The target is the regulatory protein RecX from Methylococcales.

Target sequence: MDPTDDKIRAECLRLLAGREHSRKELTQKLATHGFAKESIEAVLDQLAEENWQSDARYAESYARSRILKGYGPVFITYELRQNGIDPAHLPSFDLEALAKSVAGGWLALLRQVYRKKYSDSLIPNRNEWAKRNRFLQQRGFTNAMITDLFAFVRHAETGSGSFPGE

Starting minibinder sequence: MTAEEYLEEAKRYLKAVKRVKSQPREKGSKKKVKKYIFLFQIYVVRYENAGGDEDIADSLYAVLDEIVPFSEDDDLDAEEVLELVDE

Structure prediction before any mutation:
Amino acid sequence: MDPTDDKIRAECLRLLAGREHSRKELTQKLATHGFAKESIEAVLDQLAEENWQSDARYAESYARSRILKGYGPVFITYELRQNGIDPAHLPSFDLEALAKSVAGGWLALLRQVYRKKYSDSLIPNRNEWAKRNRFLQQRGFTNAMITDLFAFVRHAETGSGSFPGE
Amino acid sequence: MTAEEYLEEAKRYLKAVKRVKSQPREKGSKKKVKKYIFLFQIYVVRYENAGGDEDIADSLYAVLDEIVPFSEDDDLDAEEVLELVDE
Repeated sequence: MDPTDDKIRAECLRLLAGREHSRKELTQKLATHGFAKESIEAVLDQLAEENWQSDARYAESYARSRILKGYGPVFITYELRQNGIDPAHLPSFDLEALAKSVAGGWLALLRQVYRKKYSDSLIPNRNEWAKRNRFLQQRGFTNAMITDLFAFVRHAETGSGSFPGE
Repeated sequence: MTAEEYLEEAKRYLKAVKRVKSQPREKGSKKKVKKYIFLFQIYVVRYENAGGDEDIADSLYAVLDEIVPFSEDDDLDAEEVLELVDE
């Protein structure tokens, strides 16, 4: 029956009514308001037990938003870890399945990102190939995925202008 | 963090790449370069998402390209890079 805990709980519920939040995100917000760490942890334990707060739901919501914006698994995984969420320790979270449901899989997503940025323009030289490679890496796709993309792009082009990825 | 703070972090990792490349080759230096390039890219993305200037981001990539010419001789999987940054 601690009045401070009631204040913490009310603030958390207001935030959660707006969207999903990670435990780490809520902890950081509450700490800036001067609440004691022990009280914050106790209230967050209660809210997680009551299923008001879920790192699993936050991770899914975050990942879905990033996939829709054209980001790959390396970026998403790194950002989740920075938010205190290890995807390997979330039994209900399956990033591969989410990419399939949202975008048709990582290769399909990568094709969409590539086509949006470059359309059908050919790669005239090694410098342009290198720039496109770095852009896709920046979006968080693996080297294996990018290699698969460029093999697909080369096969889709029927005539001219292709050059080795090396 | 602000766009300016993200930019300063990106520059810090770019300097780290330059430092590792300027030293005699030692055990693990290739992995360090890959790690620092990845972190550089993360902070450039954060900078742009926070409203950062695309021309500045392009300039930083031009500097990176001068230090580490683009190559696909990168043997590490992106998931392995994630393990390196967790150290």

Every structure and every effect on binding described here is a computed prediction, plausible perhaps, but not a measurement.

## Mutant 1: Asn49Phe

Q: Asn49, on the binder's second helix, only grazes the target's Tyr71. What's the likely effect of Asn49Phe?

A: Likely a large gain in binding, and this mutant becomes the incumbent, the design that later swaps build on and must beat. Phe49 lies against the target's Arg66, Lys69 and Tyr71, and binder Ile42 now reaches target Glu79. The ring probably suits both the tyrosine and the long carbon stems of the basic residues.

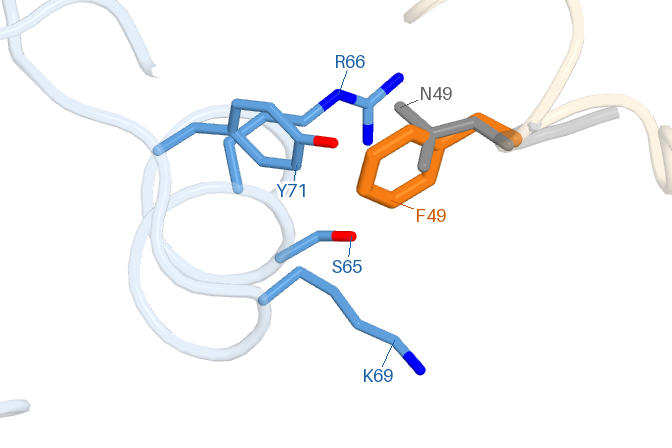
Asn49Phe, with the old binder laid onto the new pose, shows the old side chain in gray, the new in orange, and target Ser65, Arg66, Lys69 and Tyr71 in blue. The close-ups each come from a single predicted structure, whose polar contacts are dashed; the description keeps to bonds found in a majority of the models.

## Mutant 2: Val45Ala

Q: One helical turn earlier, binder Val45 rests on the target's Tyr71 and Phe75. Is Val45Ala predicted to strengthen or weaken binding?

A: Predicted to weaken it greatly, so Val45 stays. Alanine meets the same rings, but its lone methyl group presumably fills the space beside them poorly. Contacts also rearrange along the loop after the binder's third helix.

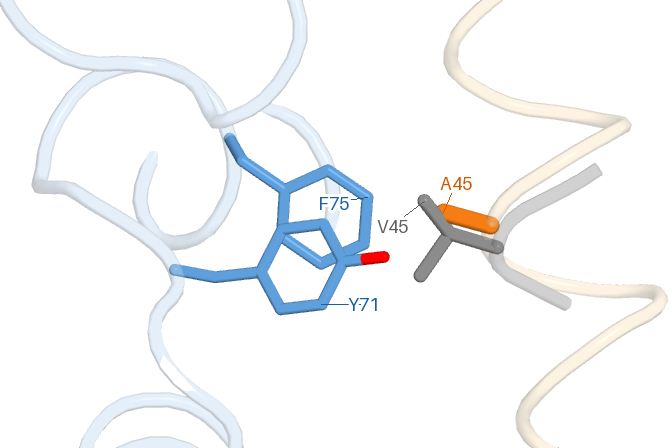
Val45Ala beside target Tyr71 and Phe75.

## Mutant 3: Phe70Asn

Q: Phe70, in the binder's loop, lies against the target's Ala130, Lys131 and Arg134. Does Phe70Asn weaken or strengthen predicted binding?

A: Weakens, and the incumbent stands. Asn70 keeps Ala130 and Arg134, even hydrogen-bonding to the latter, but loses Lys131. Binder Asp73 also gives up its salt bridge to Arg134. The new hydrogen bond apparently cannot make up for these losses.

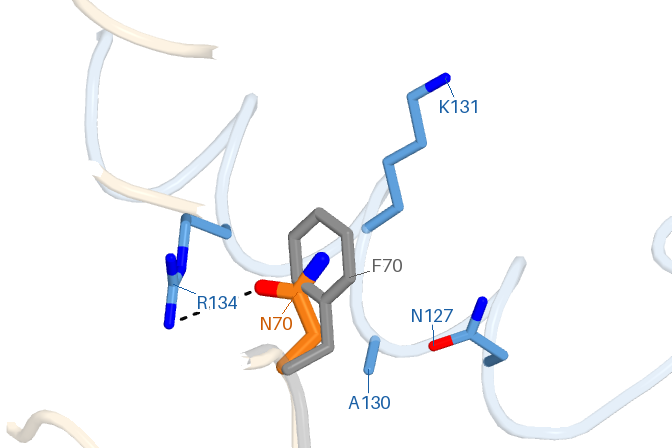
Phe70Asn among target Asn127, Ala130, Lys131 and Arg134.

## Mutant 4: Ile42Thr

Q: Ile42, on the binder's second helix, contacts the target's Phe75, Tyr78 and Glu79. Give a verdict on Ile42Thr: tighter, looser, or the same?

A: Much looser, by prediction, so the swap is dropped. Thr42 retains only Tyr78, and binder Phe38, Ala78 and Leu82 all lose target Val74. A smaller, polar side chain here seems to unsettle the surrounding hydrophobic patch.

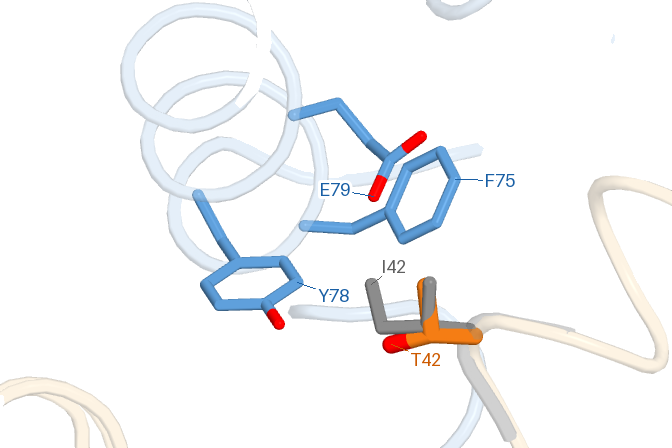
Ile42Thr with target Phe75, Tyr78 and Glu79.

## Mutant 5: Ser71Glu and Ala78Val

Q: In the binder's loop, Ser71 has no lasting contact with RecX, while Ala78 sits against the target's Val74 and Thr142. Briefly: Ser71Glu plus Ala78Val, and binding?

A: The pair badly impairs predicted binding, and neither is kept. Glu71 finds no partner, Val78 loses Thr142, and binder Leu82 parts from Val74. Valine may be too bulky, or glutamate may disturb the loop; this mutant cannot tell us which.

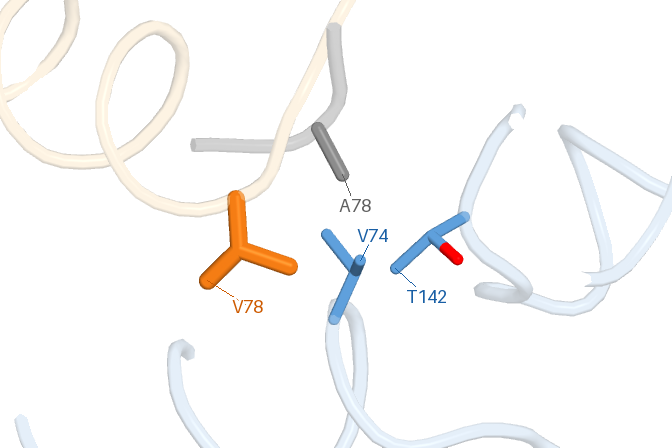
Ala78Val near target Val74 and Thr142.

## Mutant 6: Asp65Ser

Q: Asp65, on the binder's third helix, forms a salt bridge with the target's Arg134. What's the likely effect of Asp65Ser?

A: Likely a loss in binding, so Asp65 remains. Serine merely brushes the arginine. Although contacts with target Gln137 and Thr142 appear elsewhere, the charge pairing is probably worth more.

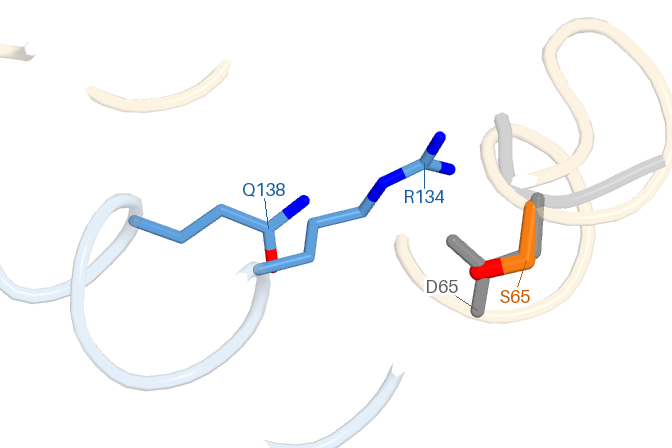
Asp65Ser with target Arg134 and Gln138.

## Mutant 7: Phe38Val and Val45Thr

Q: On the binder's second helix, Phe38 touches target Val74, Phe75 and Tyr78, and Val45 touches target Tyr71 and Phe75. Is Phe38Val with Val45Thr predicted to strengthen or weaken binding?

A: Predicted to weaken it sharply, and the incumbent holds. Val38 only skims Phe75, and Thr45 hardly reaches target Arg66 and Tyr71. The binder shifts, and its Phe49 loses target Lys69 and Tyr71. Both swaps remove hydrophobic surface, so either could be responsible.

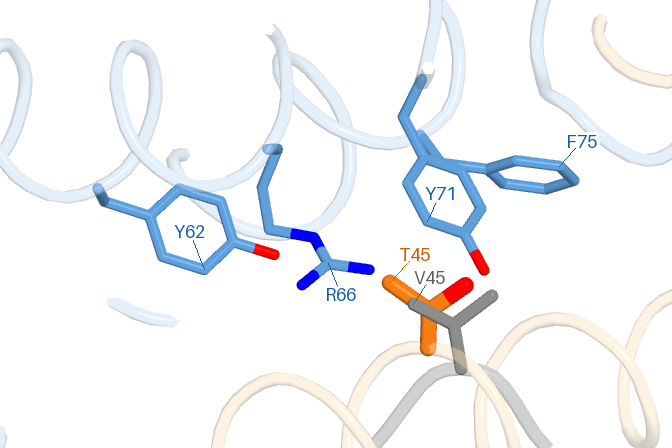
Val45Thr among target Tyr62, Arg66, Tyr71 and Phe75.

## Mutant 8: Phe70Gly

Q: The binder's Phe70 still rests on target Ala130, Lys131 and Arg134. Does Phe70Gly weaken or strengthen modelled binding?

A: Weakens, so the ring stays. Glycine makes only faint contact with Ala130 and Arg134, and binder Leu82 loses target Val74. Taken with the asparagine result, this suggests that the site rewards a broad nonpolar side chain.

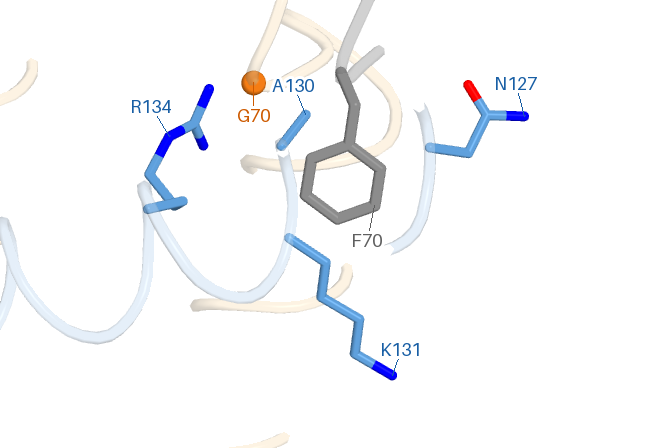
Phe70Gly near target Asn127, Ala130, Lys131 and Arg134.

## Mutant 9: Pro69Glu and Phe70Asn

Q: Binder Pro69 makes a backbone hydrogen bond to target Arg134, and neighbouring Phe70 covers target Ala130, Lys131 and Arg134. Your verdict on Pro69Glu with Phe70Asn: tighter, looser, or the same?

A: Far looser in the prediction, and both are discarded. Glu69 has no stable contact, Asn70 just grazes target Asn127 and Ala130, and binder Val68 and Asp73 lose their bonds to Arg134. Phe70Asn alone costs less, so Pro69Glu appears to add harm, perhaps because rigid proline holds the backbone in place around the arginine.

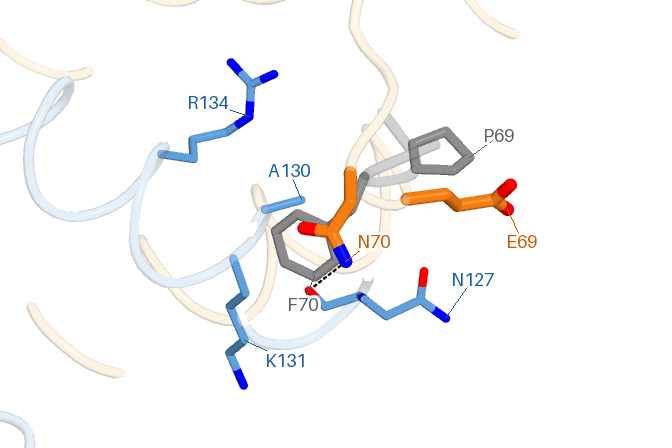
Pro69Glu and Phe70Asn with target Asn127, Ala130, Lys131 and Arg134.

## Mutant 10: Tyr61Leu

Q: Tyr61, on the binder's third helix, leans on the target's Gln138. In brief, what does Tyr61Leu do to binding?

A: It is expected to impair it, and Tyr61 is retained. Leucine still touches Gln138 and no other contact changes, so the contacts do not explain the loss.

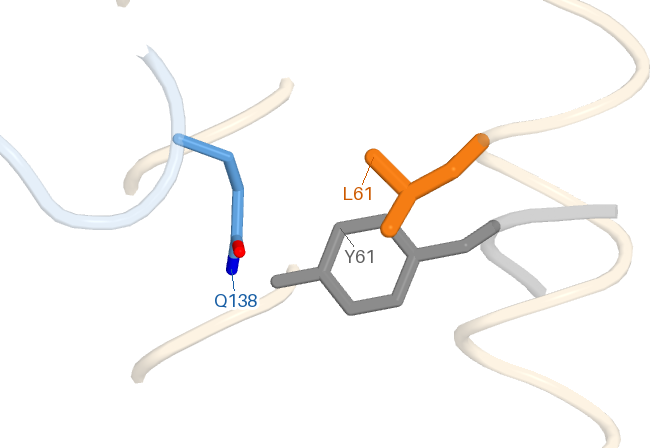
Tyr61Leu beside target Gln138.

## Mutant 11: Val45Met and Asp74Ile

Q: Binder Val45 meets the target's Tyr71 and Phe75, while Asp74, in the binder's loop, has no regular partner on RecX. What's the likely effect of Val45Met with Asp74Ile?

A: Likely a gain in binding, and the double mutant becomes the incumbent. Met45 keeps both rings and extends to target Glu79, while Ile74 makes no lasting contact. Binder Glu48 gains a hydrogen bond to Tyr71, though binder Asp73 loses its salt bridge to target Arg134. Fuller packing by methionine would fit the alanine result, but neither swap is tested alone.

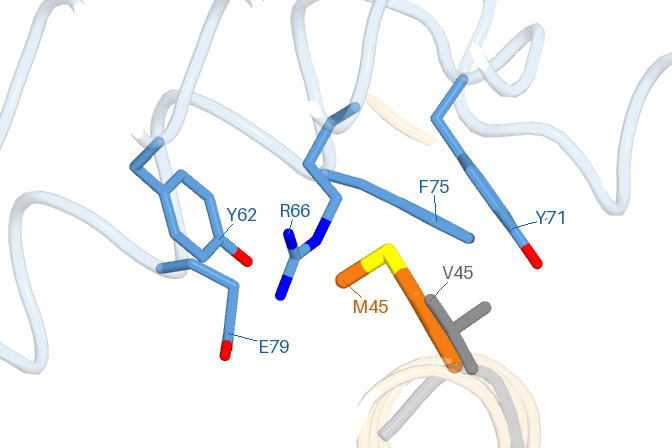
Val45Met among target Tyr62, Arg66, Tyr71, Phe75 and Glu79.

## Mutant 12: Leu39Ile and Leu64Val

Q: Leu39 and Leu64, on the binder's second and third helices, lightly touch target Tyr78 and Gln138 respectively. Is Leu39Ile with Leu64Val predicted to strengthen or weaken binding?

A: Neither; predicted binding stays about the same, and the incumbent is unchanged. Ile39 drops out of contact, Val64 brushes target Arg134 and Gln138, and contacts gained elsewhere bring no clear benefit. These marginal positions seem to tolerate conservative swaps.

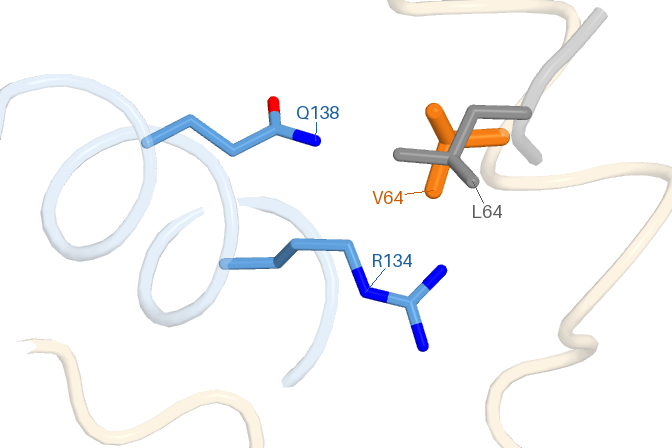
Leu64Val near target Arg134 and Gln138.

## Mutant 13: Phe38Tyr and Tyr61Trp

Q: Binder Phe38 nestles among target Val74, Phe75 and Tyr78, and binder Tyr61 rests on target Gln138. Does Phe38Tyr with Tyr61Trp weaken or strengthen computed binding?

A: Weakens, by a wide margin, so neither goes forward. Tyr38 holds none of the old contacts, whereas Trp61 still meets Gln138. That hints at a hydroxyl being unwelcome in the hydrophobic patch, though the bulkier tryptophan may share the blame.

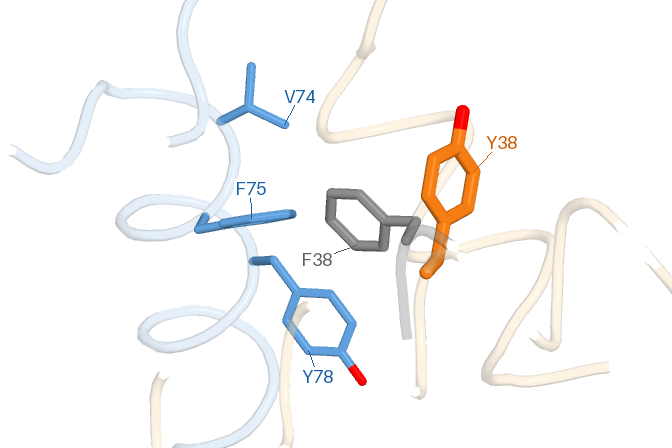
Phe38Tyr with target Val74, Phe75 and Tyr78.

## Mutant 14: Ala62Asp

Q: Ala62, on the binder's third helix, makes no consistent contact with RecX. Give a verdict on Ala62Asp: tighter, looser, or the same?

A: About the same, as modelled, and Ala62 stays. The aspartate also leaves the target alone, so its charge presumably has nothing there to pair with.

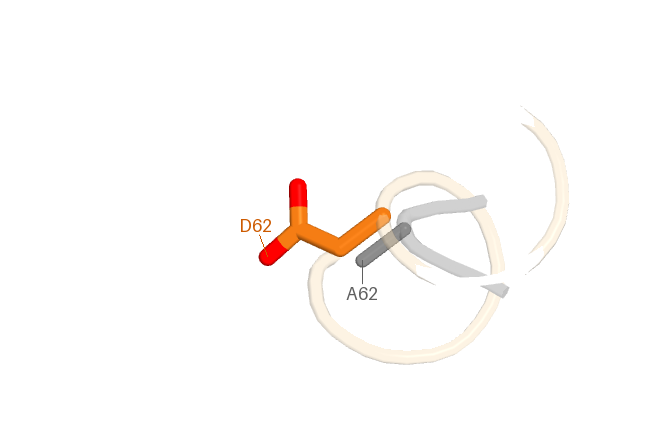
Ala62Asp, with no target residue close enough to draw.

## Mutant 15: Glu79Asp

Q: The binder's own Glu79, on its fourth helix, touches the target's Thr142. Briefly: Glu79Asp and binding?

A: No real effect is predicted, and the swap is not adopted. The shorter aspartate loses Thr142, which suggests that this contact contributes little.

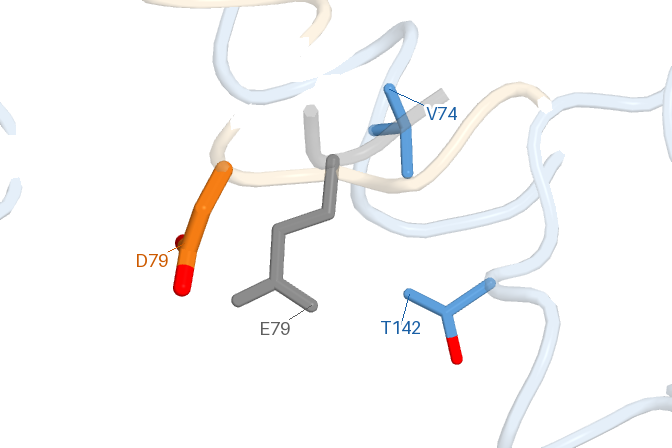
Binder swap Glu79Asp near target Val74 and Thr142.

## Mutant 16: Ser22Ala

Q: Ser22, on the binder's first helix, has no partner on the target. What's the likely effect of Ser22Ala?

A: Likely no real change, so the incumbent carries on. Alanine makes no contact either, and the position is probably too remote to matter.

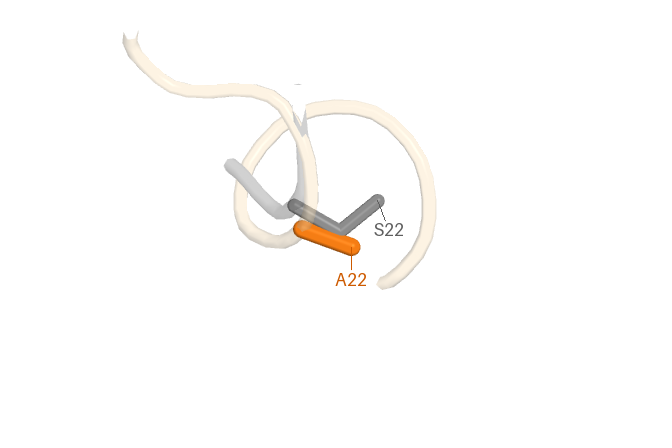
Ser22Ala, with no target residue within drawing range.

## Mutant 17: Phe49His and Phe70Gly

Q: Binder Phe49 contacts target Arg66, Lys69 and Tyr71, and binder Phe70 contacts target Ala130, Lys131 and Arg134. Is Phe49His with Phe70Gly predicted to strengthen or weaken binding?

A: Predicted to weaken it severely, and both phenylalanines remain. His49 touches target Tyr62 and hydrogen-bonds to Arg66, but leaves Lys69 and Tyr71. Gly70 only skims its site, and binder Asp86 loses a salt bridge to target Arg81. Phe70Gly alone does less damage, albeit on an earlier incumbent, so the more polar histidine probably adds to the loss.

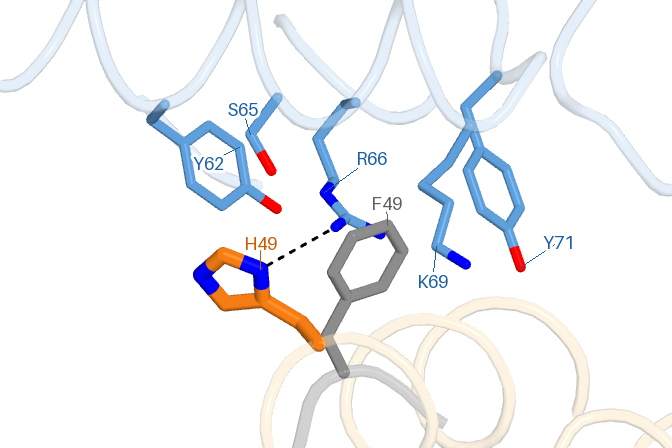
Phe49His among target Tyr62, Ser65, Arg66, Lys69 and Tyr71.

## Mutant 18: Gln41Ile

Q: Gln41, on the binder's second helix, lies against the target's Phe75 and Gln138. Does Gln41Ile weaken or strengthen predicted binding?

A: Strengthens, making this mutant the incumbent. Ile41 has the same neighbours, but a nonpolar side chain plausibly suits the Phe75 ring better than an amide. Binder Val68, Glu72 and Ile74 also gain contacts with target Arg134, while the binder's fourth helix lets go of target Val74 and Thr142.

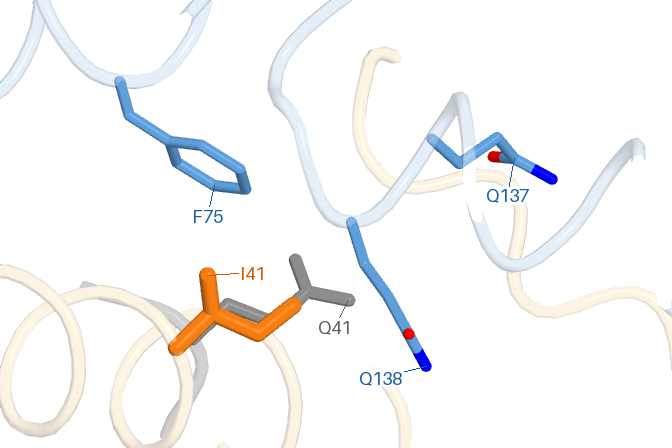
Gln41Ile with target Phe75, Gln137 and Gln138.

## The final design

Mutant 18 is the best overall. It carries Gln41Ile, Val45Met, Asn49Phe and Asp74Ile, has a confidently modelled interface, and is predicted to bind far better than the starting design.

Final sequence: MTAEEYLEEAKRYLKAVKRVKSQPREKGSKKKVKKYIFLFIIYVMRYEFAGGDEDIADSLYAVLDEIVPFSEDIDLDAEEVLELVDE

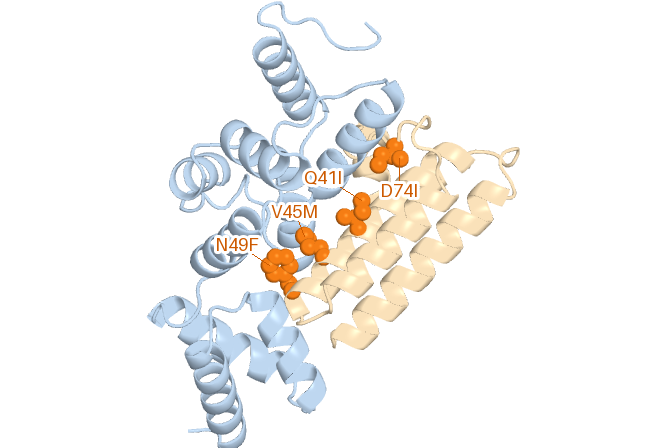
The whole final complex, with RecX in pale blue, the binder in pale orange and the side chains that differ from the start as orange spheres.

## What RecX wants from a binder

The predictions favor a hydrophobic face on the binder's second helix, laid across the target's Tyr71, Val74, Phe75 and Tyr78. The best version has phenylalanine at 38 and 49, isoleucine at 41 and 42, and methionine at 45, although the evidence for Phe38 and Met45 comes from paired swaps. Alongside, binder Arg46 pairs with target Glu79 and binder Glu48 hydrogen-bonds to target Tyr71, contacts that no swap tests directly.

A second patch centres on the target's Arg134 and Gln138. Here the predictions favor a binder with tyrosine at 61, a negative charge at 65, phenylalanine at 70 and probably proline at 69, in a loop whose backbone hydrogen-bonds to the arginine. In the final model, binder residues 74 to 77 extend this patch to target Gln137, Thr142 and Asn143.

The swaps to avoid, by prediction, are those that shrink the central hydrophobic side chains or make them polar, even in exchange for a hydrogen bond, and those that loosen the hold on target Arg134. The swaps tried at binder positions 22, 39, 62, 64 and 79, at or beyond the rim of the interface, leave predicted binding about where it is.